# Fitting a minibinder to a histidine kinase domain

The binder covered two helices and their connecting loop on the target, a signal transduction histidine kinase dimerisation/phosphoacceptor domain-containing protein from Candidatus Marinimicrobia. This surface mixed nonpolar side chains with polar and acidic ones, and the 83-residue binder laid a four-stranded sheet across it. Nothing here was measured; all structures and outcomes were computed.

Target sequence: MNNSSKSEENSISAEEHVSFVKLAQKVSHDLNNILFPILTGSELILENQSDKELIRECASDINEAVEKAIKILNDFIAKTQSITTKRNL

Starting binder: MEIEVKIRKSNGIIHIQIFFFDLSDELLEEVKEAKEKFASPNYSIRLKTMQDPAMLLFEGSLSKAELVKESAKEVVKIMRALN

Modelled complex:
């Protein structure tokens, strides 16, 4: 009674688990790649506070990186919502 | 592995950031070896890492800019050859 039904549910749940883990790993990797230049750019600004041209360039790079981070998070939210919708159908 | 280089010259200083993305543990050791190989009293090199990305920061007087740039180019060349 329970083995066949539980095995099928576990198989579906395991597939969903693997998919979510892969998504989470990609989001973490992409965010780290975005956050690292933000960190190092902000460190250059802090070390060179009288250098307006350097500050402007680093701040511009940080702004672009923040926009990418926002997109990564929005895509992540959309993908998790897609998983929820498929489950309710 | 992906390599990006940013060169900034301002206020009498040259700053060169070499970013390495998607480094294996083996390639990170090569970055550390390159940092030691290109150590010089004519400029500073600092290594920063965060999980798998790494960055070498070369800083020197603008009067030494050609020397700093050539050293940074050699590091990039070595690392690209390993890729």
């Amino acid at each position: 009674m329970n083995n066949s039904s539980k095995s099928e549910e576990n198989s579906i749940s395991a597939e969903e688990h693997v998919s979510f883990v892969k998504l989470a790993q990609k989001v973490s990797h992409d965010l780290n790649n975005i956050l690292f230049p933000i960190l190092t750019g902000s460190e250059l600004i802090l070390e060179n506070q009288s250098d307006k041209e350097l500050i402007r360039e680093c701040a511009s790079d940080i702004n672009e990186a923040v926009e990418k981070a926002i997109k990564i998070l929005n895509d992540f939210i959309a993908k998790t919502q897609s998983i929820t919708t498929k489950r309710n159908l | 592995m992906e390599i990006e280089v940013k060169i900034r010259k301002s206020n009498g200083i040259i700053h060169i950031q070499i970013f390495f993305f998607d480094l294996s543990d083996e390639l990170l050791e090569e970055v550390k070896e390159a940092k030691e190989k290109f150590a010089s009293p004519n400029y500073s090199i600092r290594l920063k890492t965060m999980q798998d990305p790494a960055m070498l920061l070369f800083e020197g007087s603008l009067s030494k800019a050609e020397l700093v740039k050539e050293s940074a180019k050699e590091v990039v060349k070595i690392m690209r050859a390993l890729n």

Each variant was made from the running best, initially the starting binder, and its changes were carried forward only if it surpassed that design.

## Variant 1: p.Ala54Leu and p.Met55Gln

On the binder's fourth strand, Ala54 grazed target Phe36, while Met55 lay against Phe36 and Thr40. With both changes present, the binder's predicted hold loosened greatly. No reliable binding pose emerged. Crowding by leucine or the polarity of glutamine could have been responsible.

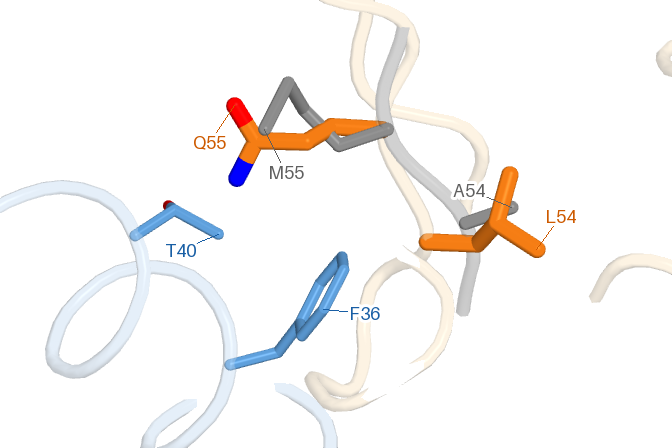
Changes p.Ala54Leu and p.Met55Gln, overlaid on the earlier pose near Phe36 and Thr40, with old side chains gray, new ones orange and target residues blue. In every panel, a dashed line is a polar contact in that particular model; the text follows the consensus of the predictions, so the two can differ.

## Variant 2: p.Pro53Leu

Binder Pro53, on the fourth strand, rested against target Phe36. Of the two designs, the running best was by far the better predicted binder. The variant could not be placed confidently on the target. Both residues are nonpolar, and the contacts offered no explanation.

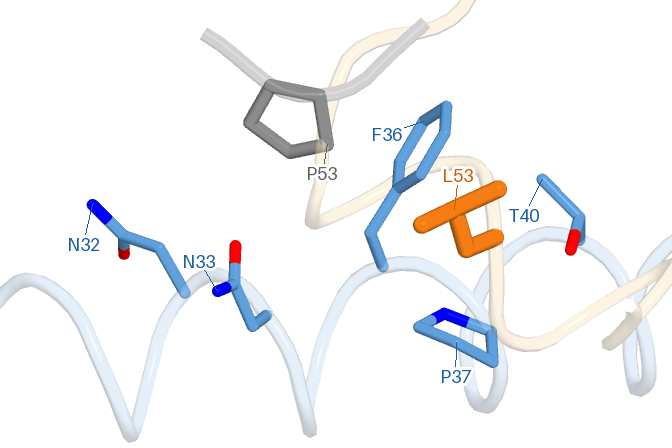
Change p.Pro53Leu, overlaid on the earlier pose near target Asn32, Asn33 and Phe36.

## Variant 3: p.Lys32Tyr

Lys32, in the binder's first helix, had no steady contact with the target. What the change did was sharply reduce predicted binding. The pose became uncertain, for reasons the interface contacts did not reveal.

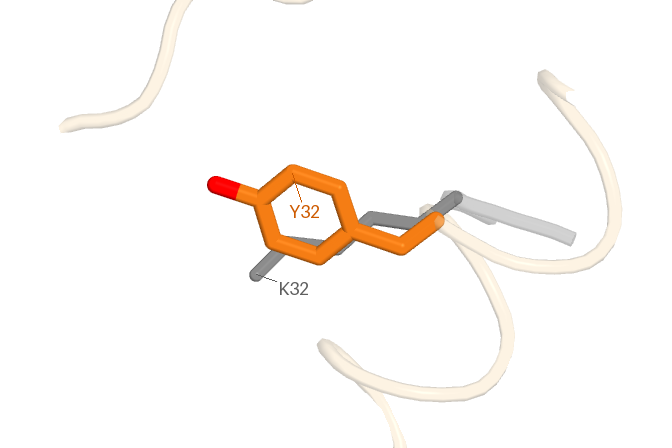
Change p.Lys32Tyr, with no target residue close enough to draw.

## Variant 4: p.Asn11Arg and p.Gln51Ile

Both positions lay in binder loops: Asn11 brushed target Ser50 and Asp51, and Gln51 had no steady partner. The changes made the binder bind about the same in the model. Arg11 hydrogen-bonded to Ser50, including its backbone, and leaned on Asp51, while Ile51 just reached Asn32. Polar contacts at an exposed edge may have gained little because water competes for them.

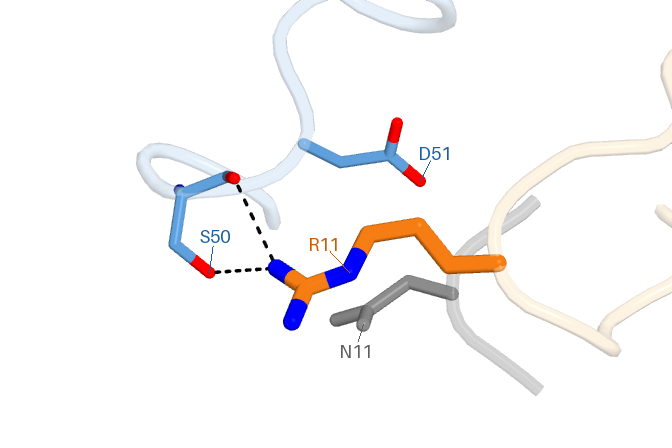
Change p.Asn11Arg beside target Ser50 and Asp51.

## Variant 5: p.Leu27Gln

Leu27, in the binder's first helix, made no lasting contact with the target. The variant was predicted to bind more strongly than the running best, and took its place. Gln27 also stayed clear of the target, but binder Lys48 now nestled against target Glu43, its salt-bridge partner. Any benefit was presumably indirect.

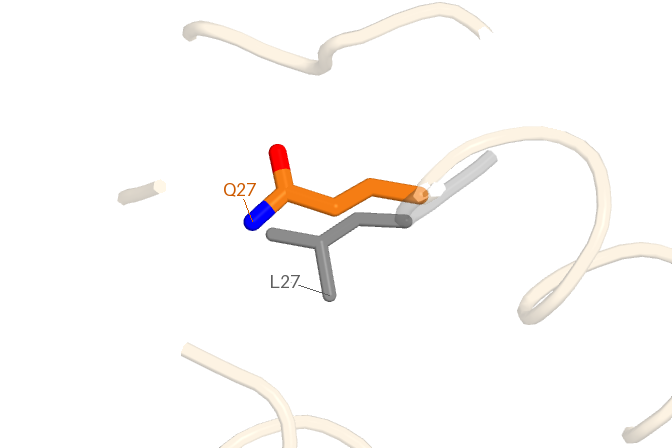
Change p.Leu27Gln, with no target residue close enough to draw.

## Variant 6: p.Gln17Tyr and p.Phe19Leu

On the binder's second strand, Gln17 hydrogen-bonded to target Thr40 and touched Leu44, while Phe19 covered Phe36 and Pro37. Together the changes were predicted to impair binding severely. No dependable pose remained. Tyrosine may have been too bulky, or leucine too small to replace an aromatic face.

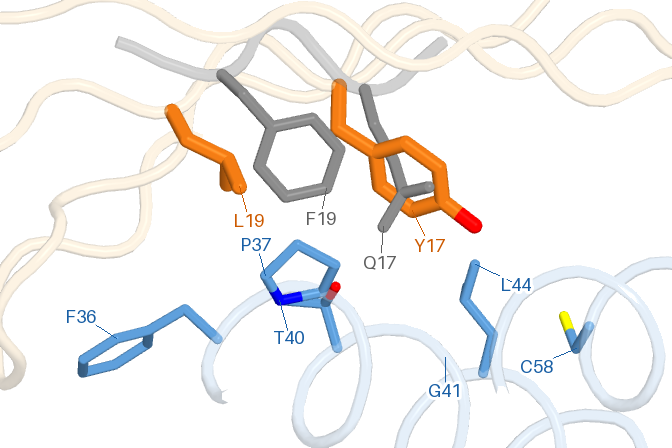
Changes p.Gln17Tyr and p.Phe19Leu near target Phe36, Pro37, Thr40 and Leu44.

## Variant 7: p.Met55Gln

Binder Met55, which lay against target Phe36 and Thr40, was now changed alone. With glutamine present, the predicted hold became much looser. The model again settled on no convincing pose. Glutamine is about as long as methionine, so the likely problem was burying a polar amide against a nonpolar patch. This alone could have accounted for variant 1.

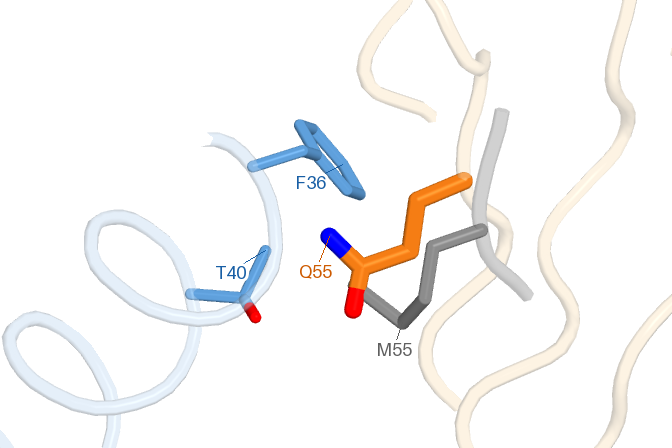
Change p.Met55Gln beside target Phe36 and Thr40.

## Variant 8: p.Arg8Asn and p.Arg46Leu

Arg8, on the binder's first strand, lay along target Leu54 and Cys58 and formed a salt bridge with Asp61. Arg46, on the third, paired with Glu47. Between the variant and the running best, the prediction strongly favored the running best. The variant lacked a trustworthy pose, plausibly because two positive charges facing an acidic surface had gone at once.

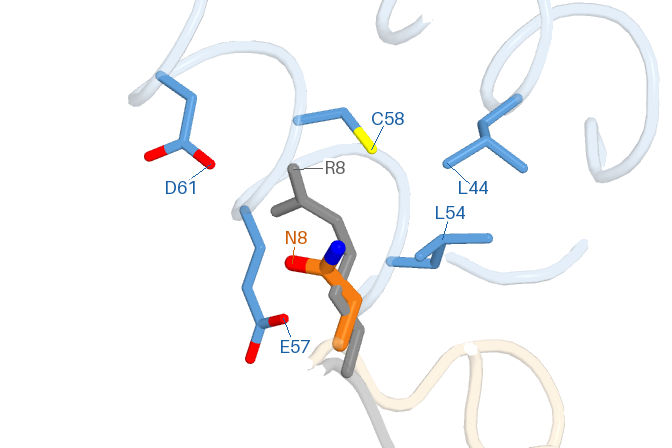
Change p.Arg8Asn, overlaid on the earlier pose near target Leu54, Cys58 and Asp61.

## Variant 9: p.Lys37Glu

Lys37, in the binder's first helix, had no regular target partner. In essence, the change left predicted binding as it was. Glu37 found no partner either, and binder Lys48 lost its close packing with target Glu43. The reversed charge was probably too remote to matter.

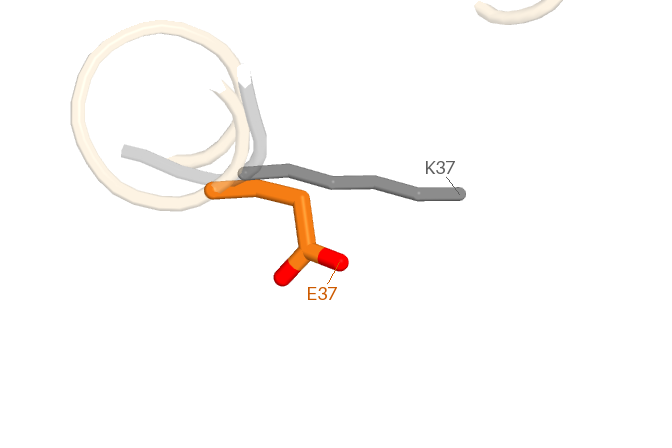
Change p.Lys37Glu, with no target residue close enough to draw.

## Variant 10: p.Lys48Phe

Lys48, on the binder's third strand, stretched across target Phe36, Leu39 and Glu43 and made a salt bridge with the last. The change made the binder bind far worse in the model. Its placement became unreliable. Lysine offers a flexible hydrocarbon stem and a charged tip, and a rigid, neutral ring apparently could not do both jobs.

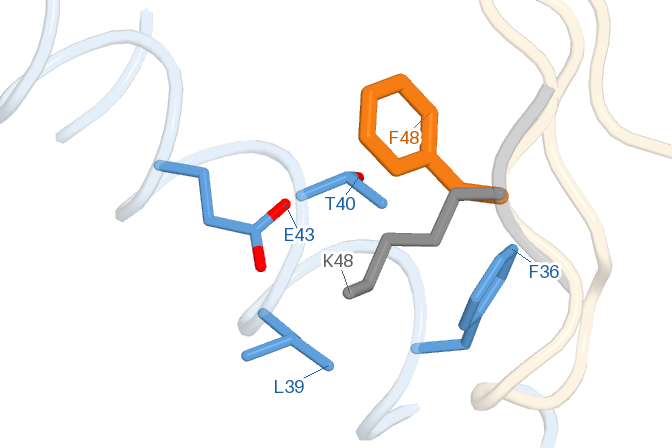
Change p.Lys48Phe, overlaid on the earlier pose near target Phe36, Leu39 and Glu43.

## Variant 11: p.Asp22Glu and p.Thr49Pro

Binder Asp22, in a loop, hydrogen-bonded to target His29, and Thr49, on the third strand, skimmed Phe36. The variant was predicted to bind less strongly than the running best. Glu22 kept the bond and added packing against His29, Pro49 made no steady contact, and binder Ser10 reached target Leu54. Proline lacks a backbone NH and may have disturbed the sheet, although neither change was tested alone.

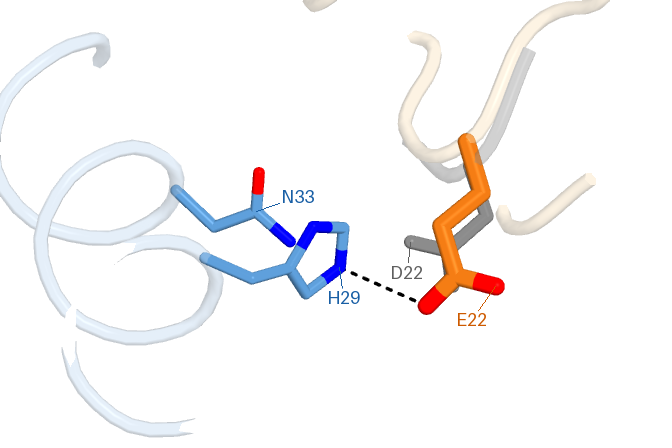
Change p.Asp22Glu beside target His29 and Asn33.

## Variant 12: p.Arg8Phe

Binder Arg8 spanned target Leu54 and Cys58 to pair with Asp61. Phenylalanine here was predicted to impair binding greatly. No credible pose was found. A ring might suit the nonpolar residues but cannot form the salt bridge, a loss shared with variant 8.

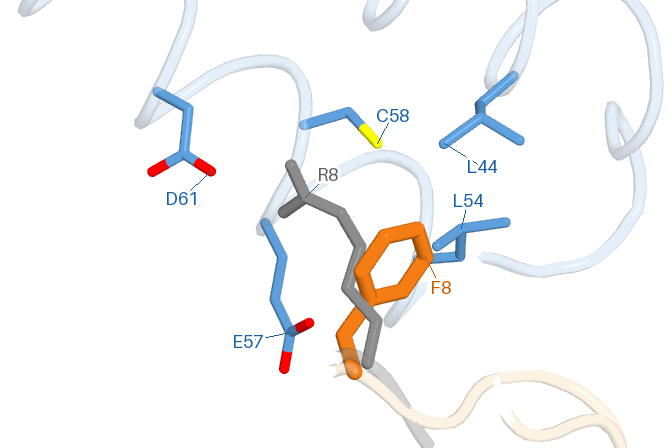
Change p.Arg8Phe, overlaid on the earlier pose near target Leu54, Cys58 and Asp61.

## Variant 13: p.His15Phe and p.Asp22Val

His15, on the binder's second strand, touched target Leu54, and binder Asp22 hydrogen-bonded to His29. With both changes present, the predicted grip held roughly steady. Phe15 contacted Leu44 as well as Leu54, while Val22 only grazed His29. Binder Arg8 and Ser10 gained packing against target Glu57 and Leu54, respectively, but Gln17 lost it with Leu44, and Lys48 with Leu39 and Glu43. Gains and losses may have cancelled.

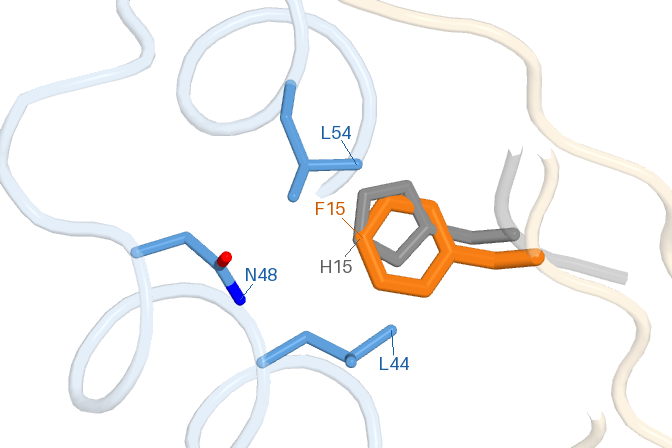
Change p.His15Phe beside target Leu44, Asn48 and Leu54.

## Variant 14: p.Ser10Asn and p.Met55Lys

Ser10, on the binder's first strand, hydrogen-bonded to target Asp51, and binder Met55 sat on Phe36 and Thr40. Of the two designs, the running best was much the stronger predicted binder. The variant had no well-defined pose. A charge against Phe36 was a plausible cause, given variant 7, but Asn10 may have contributed.

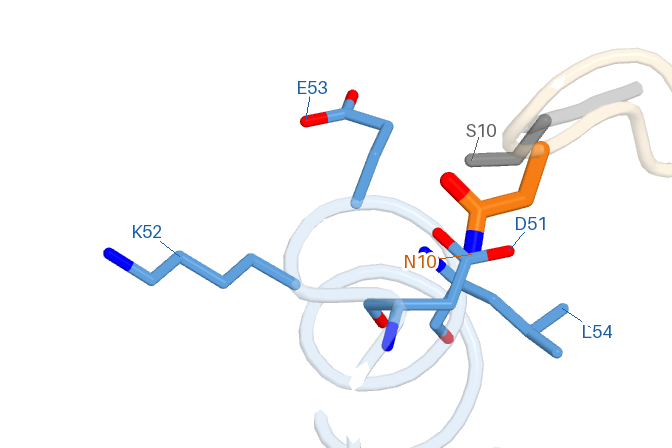
Change p.Ser10Asn, overlaid on the earlier pose near target Asp51 and Leu54.

## Variant 15: p.Ser10Met and p.Phe19Met

Binder Ser10 bonded to target Asp51, and binder Phe19 covered Phe36 and Pro37. What the pair of changes did was cut predicted binding steeply. The binder could not be positioned with confidence. Methionine supplies neither a hydroxyl nor a flat ring, and either loss might have mattered.

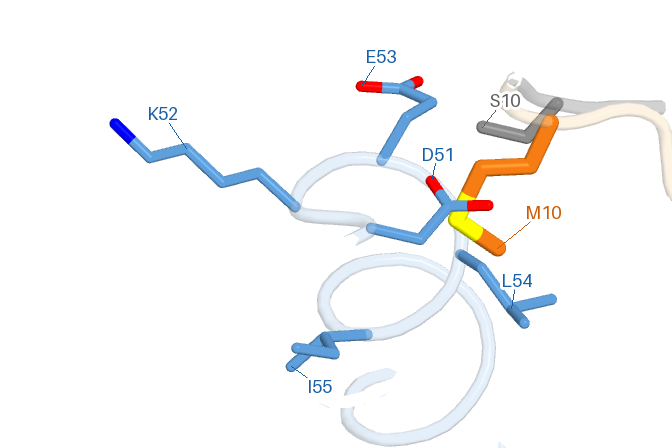
Change p.Ser10Met, overlaid on the earlier pose near target Asp51, Leu54 and Ile55.

## Variant 16: p.Arg8Tyr and p.Met55Val

Binder Arg8 engaged target Leu54, Cys58 and Asp61, while binder Met55 met Phe36 and Thr40. The changes made the design a far poorer predicted binder. Its pose was unresolved. Tyrosine lacks arginine's charge, and valine, though nonpolar, may have been too short; their effects could not be separated.

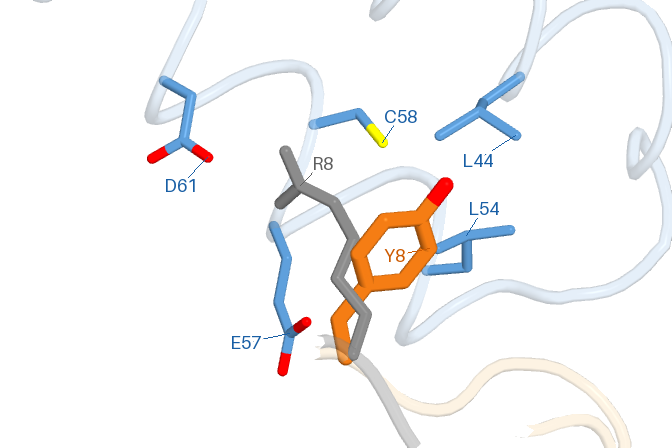
Change p.Arg8Tyr, overlaid on the earlier pose near target Leu54, Cys58 and Asp61.

## Variant 17: p.Ser44Thr and p.Pro53Leu

Ser44, on the binder's third strand, had no steady target contact, and binder Pro53 rested on Phe36. The variant was predicted to bind more strongly than the running best, and replaced it. Leu53 contacted target Asn32 as well as Phe36, while Thr44 remained off the interface. Binder Gln51 gained a hydrogen bond to Asn32, and Ser10 touched Leu54.

The same leucine had fared badly in variant 2, which lacked Gln27 and Thr44. Its effect therefore seemed to depend on the rest of the binder. Threonine favors strands and may have steadied the sheet, but neither change earned the credit alone.

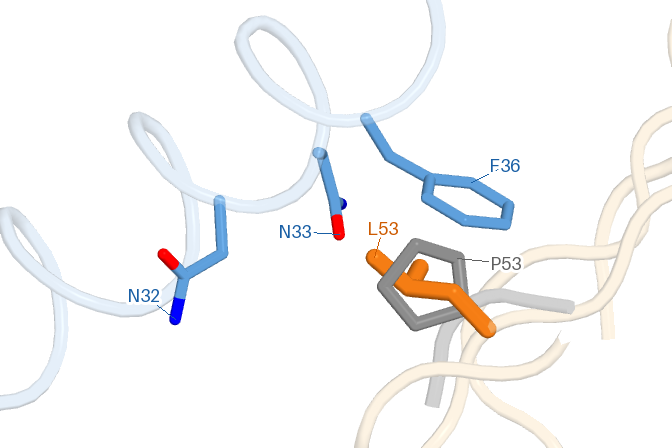
Change p.Pro53Leu beside target Asn32, Asn33 and Phe36.

## The final design

Variant 17 was the overall best, carrying p.Leu27Gln, p.Ser44Thr and p.Pro53Leu. It was predicted to bind far better than the starting binder, with a confidently modelled interface.

Final binder: MEIEVKIRKSNGIIHIQIFFFDLSDEQLEEVKEAKEKFASPNYTIRLKTMQDLAMLLFEGSLSKAELVKESAKEVVKIMRALN

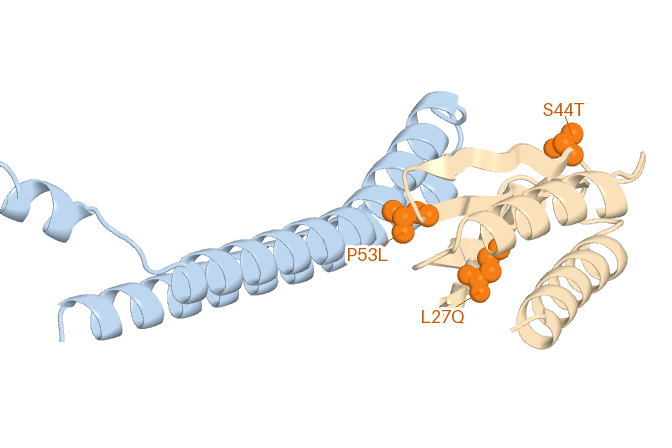
The final complex, with the target pale blue, the binder pale orange and side chains that differ from the start as orange spheres.

## What the target asked of a binder

The predictions favored a nonpolar cover over target Phe36 and its neighbors, supplied by binder Phe19, Met50, Leu53 and Met55. The evidence was clearest at position 55, which suited a long, nonpolar side chain. Phe19 was replaced only alongside other changes, and Leu53 was favored only in the company of Gln27 and Thr44.

Around this cover, the predictions favored long, positive side chains facing the target's acids. Binder Arg8 paired with Asp61 and Lys48 with Glu43, each also laying its stem against nonpolar residues. Lys6 with Asp61 and Arg46 with Glu47 followed the same charge pattern, without being tested alone. Small or polar binder residues supplied hydrogen bonds: Ser10 to Asp51, Gln17 to Thr40, Gln51 to Asn32 and Asp22 to His29, although the last could be lost without a net predicted penalty in variant 13.

The predictions argued against aromatic rings in place of Arg8 or Lys48, polar groups at position 55 and, more tentatively, proline in the third strand. Extra contacts at the rim did not guarantee a gain, and changes away from the interface could shift predicted binding in either direction.